The target is a GIY-YIG domain-containing protein.

Target sequence: MNWVVYMLKCNDSSIYTGISNNLNRRLVTHVNGNGSKYVRARLPFKLIYTEERLSRSKAIKREIEIKKLDKKNKELLVKSYNKKRSHNEYF

Starting nanobody, numbered sequentially along the chain: AVQLQASGGGFVQPGGSLRLSCAASGFTVSDYSMGWFRQAPGKEREFVSAIERGGGDTYYADSVKGRFTISRDNSKNTVYLQMNSLRAEDTATYYCAASKDLHAVAHNFMDYWGQGTQVTVSS

Co-folded model of the target and the binder:
Amino acid sequence: MNWVVYMLKCNDSSIYTGISNNLNRRLVTHVNGNGSKYVRARLPFKLIYTEERLSRSKAIKREIEIKKLDKKNKELLVKSYNKKRSHNEYF
Amino acid sequence: AVQLQASGGGFVQPGGSLRLSCAASGFTVSDYSMGWFRQAPGKEREFVSAIERGGGDTYYADSVKGRFTISRDNSKNTVYLQMNSLRAEDTATYYCAASKDLHAVAHNFMDYWGQGTQVTVSS
């Protein structure tokens, strides 16, 4: 089962980064206000980024790397991700 | 062409039940994650329920858990939302949606949307 590093854009335009091995379940937890205190205080959110990793430890390392990025560089990751998603919709 | 046709809305008294249907054409429903979302006037569209592609795991917003049931009938290429114990706060336009991804809870990941069906719960 793959781990996923994900980013949410919160209602104040801030970006929350997390990891999960079942993103749908984690997103429901956030929507219900049972996720992190940060996200709960800033509902609603949009899912803006996902990145798969083969293990929990690799996902944690990537999460740390992403959290060190300033907002501009996080937005560049999102822009590249959206370009890849749009291209792959025709397969 | 892909189409989603939502139906089954109506007026109902508090405590009543409705069953919404979302008939799909142009794709097989079990190949897509299917979701129900709702929108009340002046509010943003919110997640209600979802069923994952393939294995069919289901998810619910806390506000509807235990009262609403999502199901999928592959022989009719249709997804249902059984809504029991309806409350005034369930009043909204209900939309069904489909996503190629597993990410069925985030409305911005939905690739296709049906037209809404109105549910009004009032005494």

All structures and binding outcomes here are a computer model's predictions, not measurements.

The first design changes the binder's asparagine 108 to tryptophan and phenylalanine 109 to glutamine, both in CDR3. By the model, it is less likely to bind than the starting nanobody, which remains the parent. Asn108 hydrogen bonds to the backbone of target Leu47, while Phe109 rests against target Leu47, Tyr81 and Arg85. The variant cannot be placed reliably, and either the added bulk or the lost aromatic ring could be responsible.

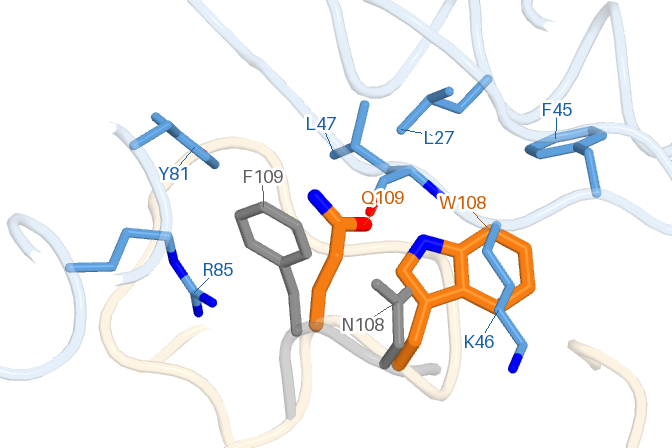
Asparagine 108 to tryptophan and phenylalanine 109 to glutamine, overlaid on the parent's pose near target Leu47, Tyr81 and Arg85, with old side chains gray, new ones orange and target residues blue. Dashes in these pictures mark polar contacts in a single prediction; a bond that most other predictions lack is treated as absent in the text.

Changing leucine 102 to lysine in CDR3 makes the nanobody far more likely to bind in the model. Leu102 hydrogen bonds to target Asn24 through its backbone. Lysine keeps that bond and adds a salt bridge to target Glu52, and this charge pairing probably explains the gain. The design becomes the parent.

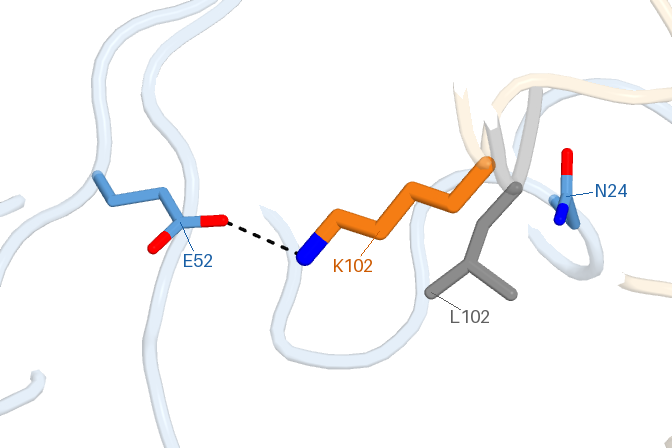
Leucine 102 to lysine, with target Asn24 and Glu52.

Next comes asparagine 108 to tryptophan alone, and predicted binding is far less likely. In the parent, Asn108 lies against target Lys46 and bonds to the Leu47 backbone. The variant has no dependable pose, suggesting that a large indole cannot stand in for the small amide even with Phe109 intact.

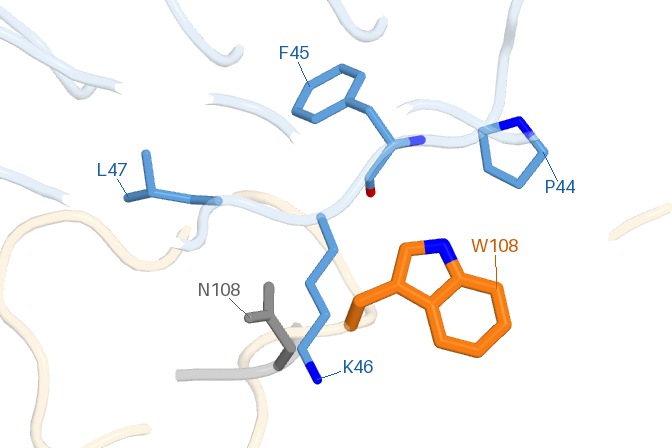
Asparagine 108 to tryptophan, beside target Phe45, Lys46 and Leu47.

With valine 105 to glycine in CDR3, the model finds binding much less likely. Val105 nestles against Asn24, Leu27 and Val28 on a target helix. Glycine has no side chain to cover this largely hydrophobic patch, which may be why no convincing complex emerges.

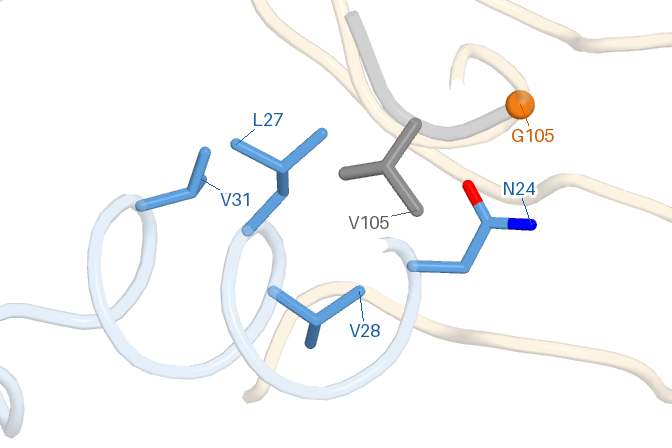
Valine 105 to glycine, facing target Asn24, Leu27 and Val28.

Valine 105 to methionine is also far less likely to bind than the parent, according to the model. Methionine could offer the same helix a hydrophobic surface, yet the binder's position becomes uncertain. Hydrophobicity alone seems insufficient, and valine's short, branched shape probably matters.

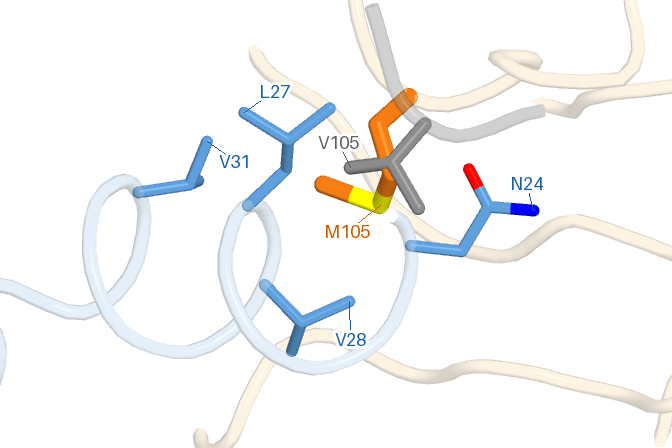
Valine 105 to methionine, facing target Asn24, Leu27 and Val28.

Pairing tyrosine 59 to methionine in CDR2 with phenylalanine 109 to aspartate sharply lowers the predicted likelihood of binding. In this parent, Tyr59 hydrogen bonds to target Asn22 and leans on Asn24 and Arg25, while Phe109 covers target Leu47, Tyr81 and Arg85. Both rings are removed, and a charge beside Leu47 could be costly. There is no reliable pose to inspect, and the effects cannot be separated.

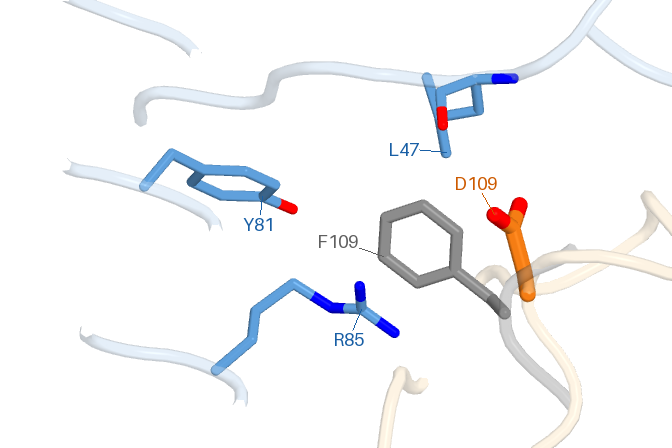
Phenylalanine 109 to aspartate, overlaid on the parent's pose by target Leu47, Tyr81 and Arg85.

The next design combines aspartate 101 to serine with histidine 103 to tyrosine, both in CDR3, and the model rates it more likely to bind. Serine gives up the salt bridge from Asp101 to target Arg85 and makes no consistent contact. Tyr103 meets target Leu23, Leu47 and Thr50, as histidine does, and the backbone of binder Val105 gains a hydrogen bond to target Asn24. The larger ring may fill this leucine-lined patch better, though neither change is tested alone. Both are carried forward.

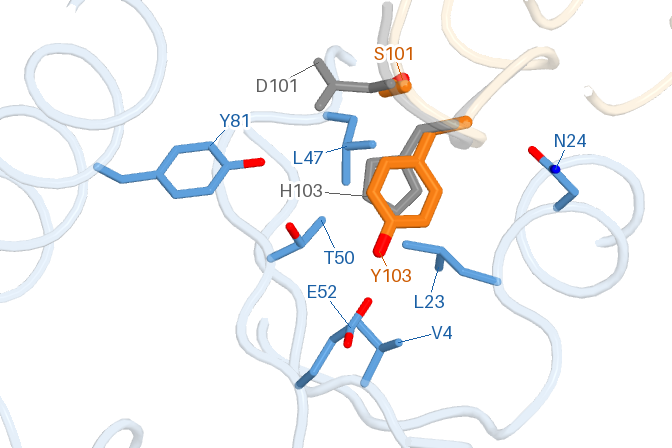
Histidine 103 to tyrosine and aspartate 101 to serine, with target Leu23, Leu47 and Thr50.

Alanine 104 to proline, in the same loop, raises the modelled likelihood of binding. Ala104 has a backbone hydrogen bond to target Asn24, whereas proline only grazes that residue, and the backbone bond from binder Val105 disappears too. The contacts therefore do not explain the gain. One possibility is that proline's ring holds the loop near its bound shape. This design is the new parent.

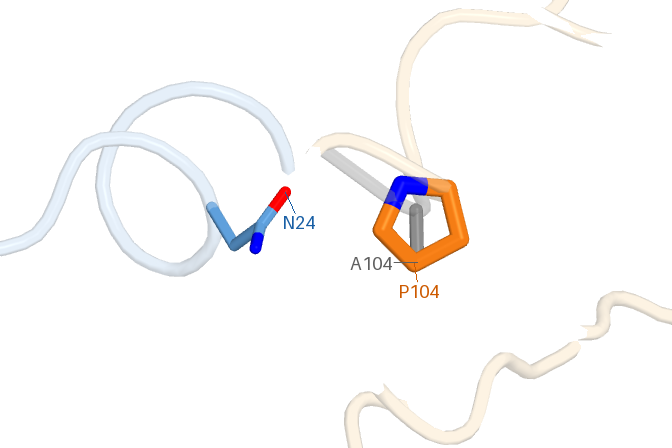
Alanine 104 to proline, next to target Asn24.

In CDR1, aspartate 31 to glycine leaves the nanobody about as likely to bind, by the model. Asp31 has no persistent target contact, and glycine just brushes target Tyr90. Binder Arg53 and Lys102 pick up contacts with target Tyr90 and Phe91, respectively, but touching this terminal loop appears to add little. The parent keeps Asp31.

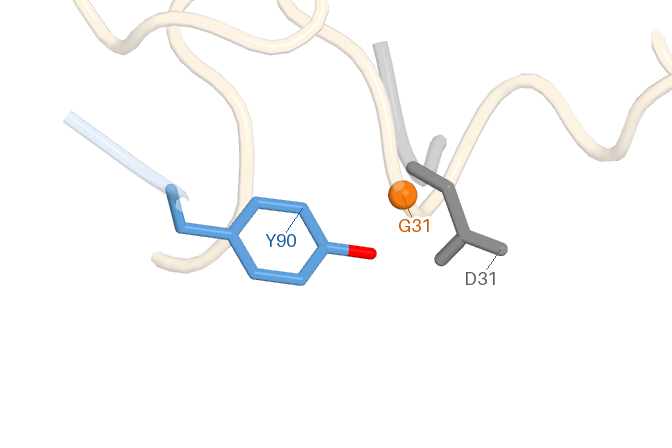
Aspartate 31 to glycine, near target Tyr90.

Swapping lysine 100 to arginine in CDR3 makes no real difference to the predicted chance of binding. Both long, positive side chains lie against target Glu89, so they seem interchangeable here. Binder Arg53 again gains contact with target Tyr90 without evident benefit, and the change is not kept.

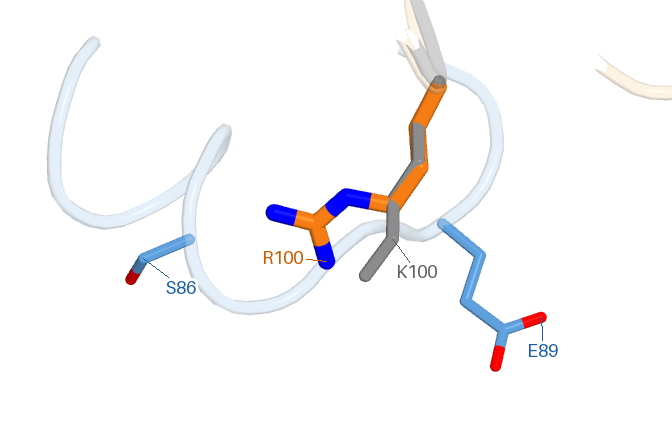
Lysine 100 to arginine, with target Ser86 and Glu89.

For phenylalanine 109 to tyrosine, the model judges binding about equally likely. The ring still sits against target Leu47 and Arg85, and its contact with Tyr81 becomes a hydrogen bond. That bond may only repay the cost of taking the hydroxyl out of water. Phe109 stays.

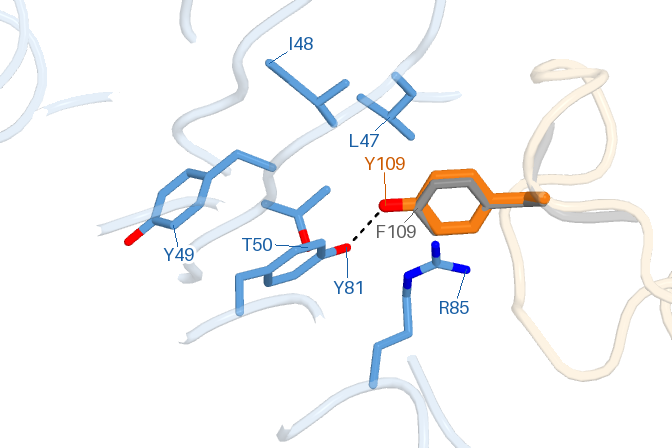
Phenylalanine 109 to tyrosine, among target Leu47, Tyr81 and Arg85.

Changing valine 105 to histidine makes binding far less likely in the prediction. Valine's fit against target Asn24, Leu27 and Val28 gives way to a complex the model cannot settle on. A larger, more polar ring presumably suits this patch poorly, consistent with the narrow shape preference suggested by glycine and methionine.

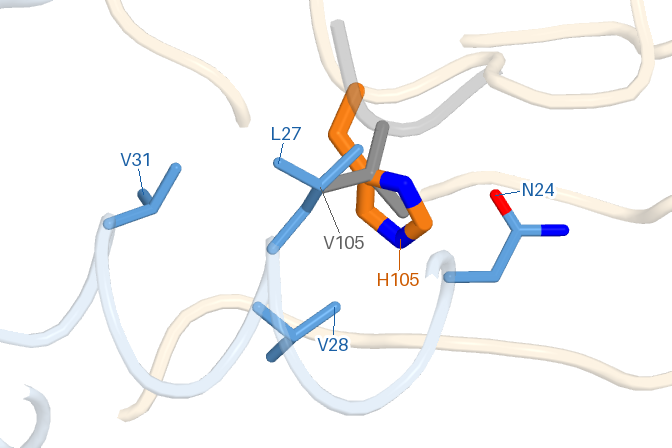
Valine 105 to histidine, facing target Asn24, Leu27 and Val28.

A design with asparagine 108 to tyrosine comes out of the model much less likely to bind. Tyrosine still touches target Lys46 but loses the hydrogen bond to the Leu47 backbone. In the binder's framework, Asp62 also loses its backbone bond to target Asn32. The ring may both remove a polar anchor on the target strand and shift the whole nanobody.

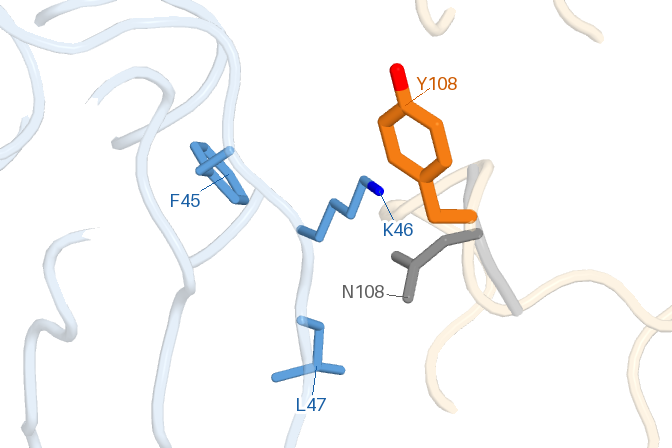
Asparagine 108 to tyrosine, beside target Phe45, Lys46 and Leu47.

Serine 101 to glycine together with asparagine 108 to threonine greatly reduces the computed likelihood of binding. Glycine loses serine's faint touch on target Phe91, while threonine retains the contact with target Lys46 and the bond to the Leu47 backbone. Binder Phe109 gains contacts with target Ile48 and Thr50, but binder Asp62 loses its hydrogen bond to target Asn34. A looser loop or an altered seating could be at fault, and this pair alone cannot say which change matters.

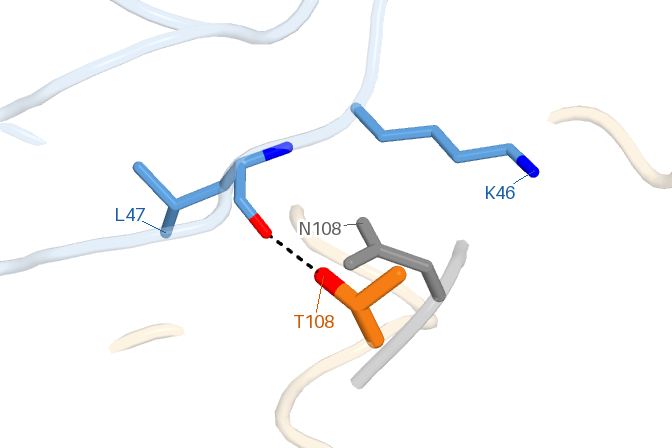
Asparagine 108 to threonine in the paired design, with target Lys46 and Leu47.

On its own, asparagine 108 to threonine is likewise far less likely to bind by the model, so the drop does not require Gly101. The local contacts with target Lys46 and Leu47 again survive. Elsewhere, binder Asp62 loses its bond to target Asn34 and binder Tyr103 comes away from target Leu47, although Phe109 gains target Thr50. Threonine's branched side chain may make the same backbone bond only by displacing other parts of the interface.

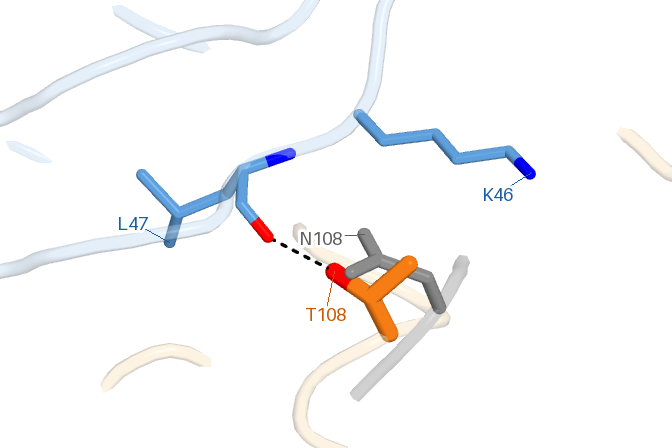
Asparagine 108 to threonine alone, with target Lys46 and Leu47.

After changing phenylalanine 109 to leucine, the predicted chance of binding is essentially level. Leucine holds on to target Leu47 but lets go of Tyr81 and Arg85, while binder Arg53 settles against target Tyr90. This suggests that covering Leu47 is the main job at position 109 and that it needs no aromatic ring. The parent is retained.

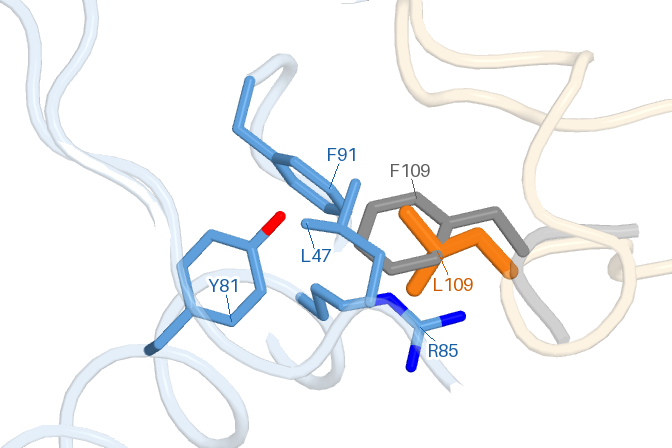
Phenylalanine 109 to leucine, among target Leu47, Tyr81 and Arg85.

Combining asparagine 108 to phenylalanine with phenylalanine 109 to tryptophan gives a design the model considers far less likely to bind. Phe108 lies against target Phe45 and Lys46 without asparagine's hydrogen bond. Trp109 now bonds to the Leu47 backbone and adds target Ile48 to the old ring's contacts, but binder Asp62 loses its backbone bond to target Asn32. The extra contacts apparently do not compensate. Losing Asn108 is a plausible cause given the single changes there, though tryptophan's share is unknown.

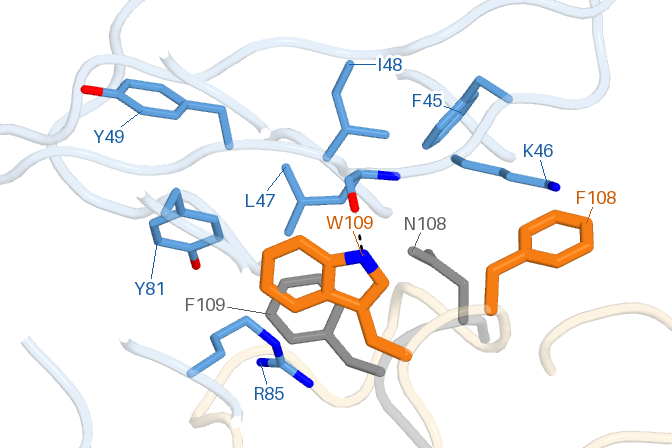
Asparagine 108 to phenylalanine and phenylalanine 109 to tryptophan, with target Phe45, Lys46, Leu47, Ile48, Tyr81 and Arg85.

In CDR2, arginine 53 to leucine plus tyrosine 59 to arginine makes predicted binding less likely. Leucine loses the light contact Arg53 has with target Tyr90 and Phe91. Tyr59 lies against target Asn24 and Arg25, whereas Arg59 keeps Asn24, leaves Arg25 and hydrogen bonds to Asn22. Binder Glu52 also comes into closer contact with target Asn24. A positive charge near target Arg25 may be unfavorable, but either change could contribute.

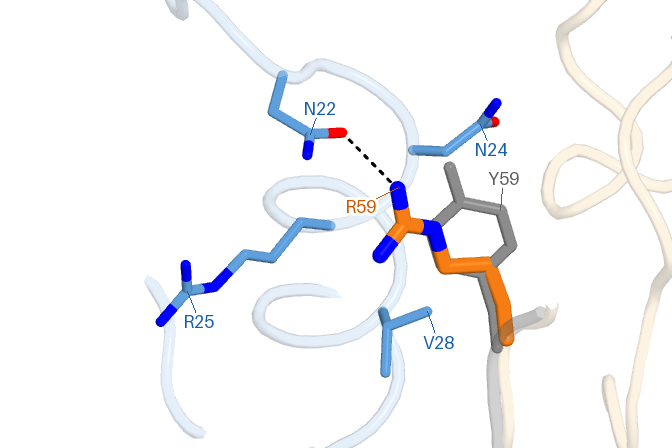
Tyrosine 59 to arginine, near target Asn22, Asn24 and Arg25.

With the binder's glutamate 52 to glutamine in CDR2 and tyrosine 103 to glutamate in CDR3, the modelled likelihood of binding falls steeply. Position 52 only skims target Asn24 either way. Glu103 still reaches target Leu23 and Leu47 but loses Thr50. Placing a carboxylate against these leucines is the likelier problem, although it is not isolated here.

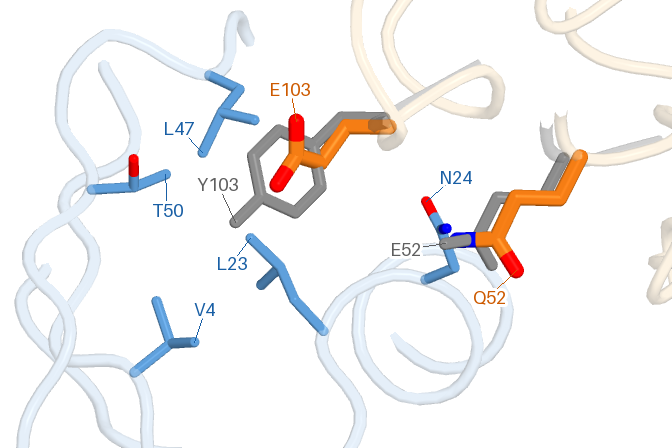
Tyrosine 103 to glutamate and binder glutamate 52 to glutamine, with target Leu23, Asn24, Leu47 and Thr50.

The best design overall carries aspartate 101 to serine, leucine 102 to lysine, histidine 103 to tyrosine and alanine 104 to proline. By the model, it is far more likely to bind than the starting nanobody, and its interface is predicted with confidence.

Final sequence: AVQLQASGGGFVQPGGSLRLSCAASGFTVSDYSMGWFRQAPGKEREFVSAIERGGGDTYYADSVKGRFTISRDNSKNTVYLQMNSLRAEDTATYYCAASKSKYPVAHNFMDYWGQGTQVTVSS

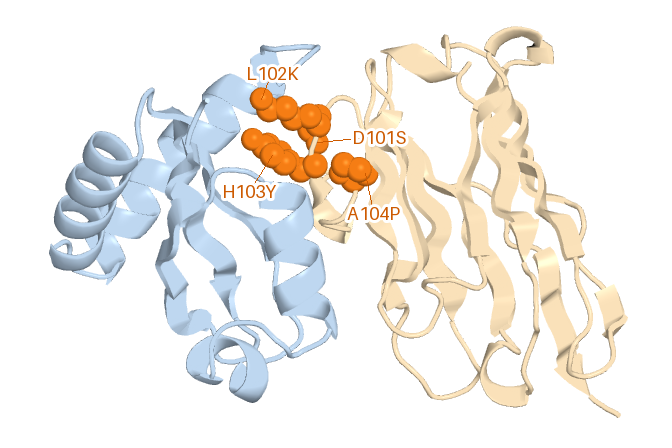
The whole final complex, with the target pale blue, the binder pale orange and the side chains that differ from the start as orange spheres.

Against this target, the predictions favor a CDR3 that fits closely across the helix from Leu23 to Val28 and the strand around Leu47. On the binder, they favor lysine at 102 to pair with target Glu52, compact valine at 105 against the helix, and asparagine at 108 to bond to the strand's backbone. Tyrosine at 103, introduced together with Ser101, covers target Leu23, Leu47 and Thr50, and proline at 104 helps, perhaps by stiffening the loop. Position 109 appears to need hydrophobic surface against target Leu47, with phenylalanine, tyrosine and leucine serving about equally. Outside CDR3, binder Phe47 meets target Val28, Tyr59 meets target Asn24 and Arg25, and Asp62 hydrogen bonds to target Asn32 and Asn34.

The predictions argue most strongly against replacing Val105 or Asn108, even with a similarly sized residue in the case of Asn108. On the weaker evidence of paired changes, they also disfavor acidic residues at 103 or 109 and arginine at 59. Extra contact with the target's tail, Glu89 to Phe91, brings little predicted benefit, and a new local contact is a poor trade when it comes with lost hydrogen bonds elsewhere in the interface.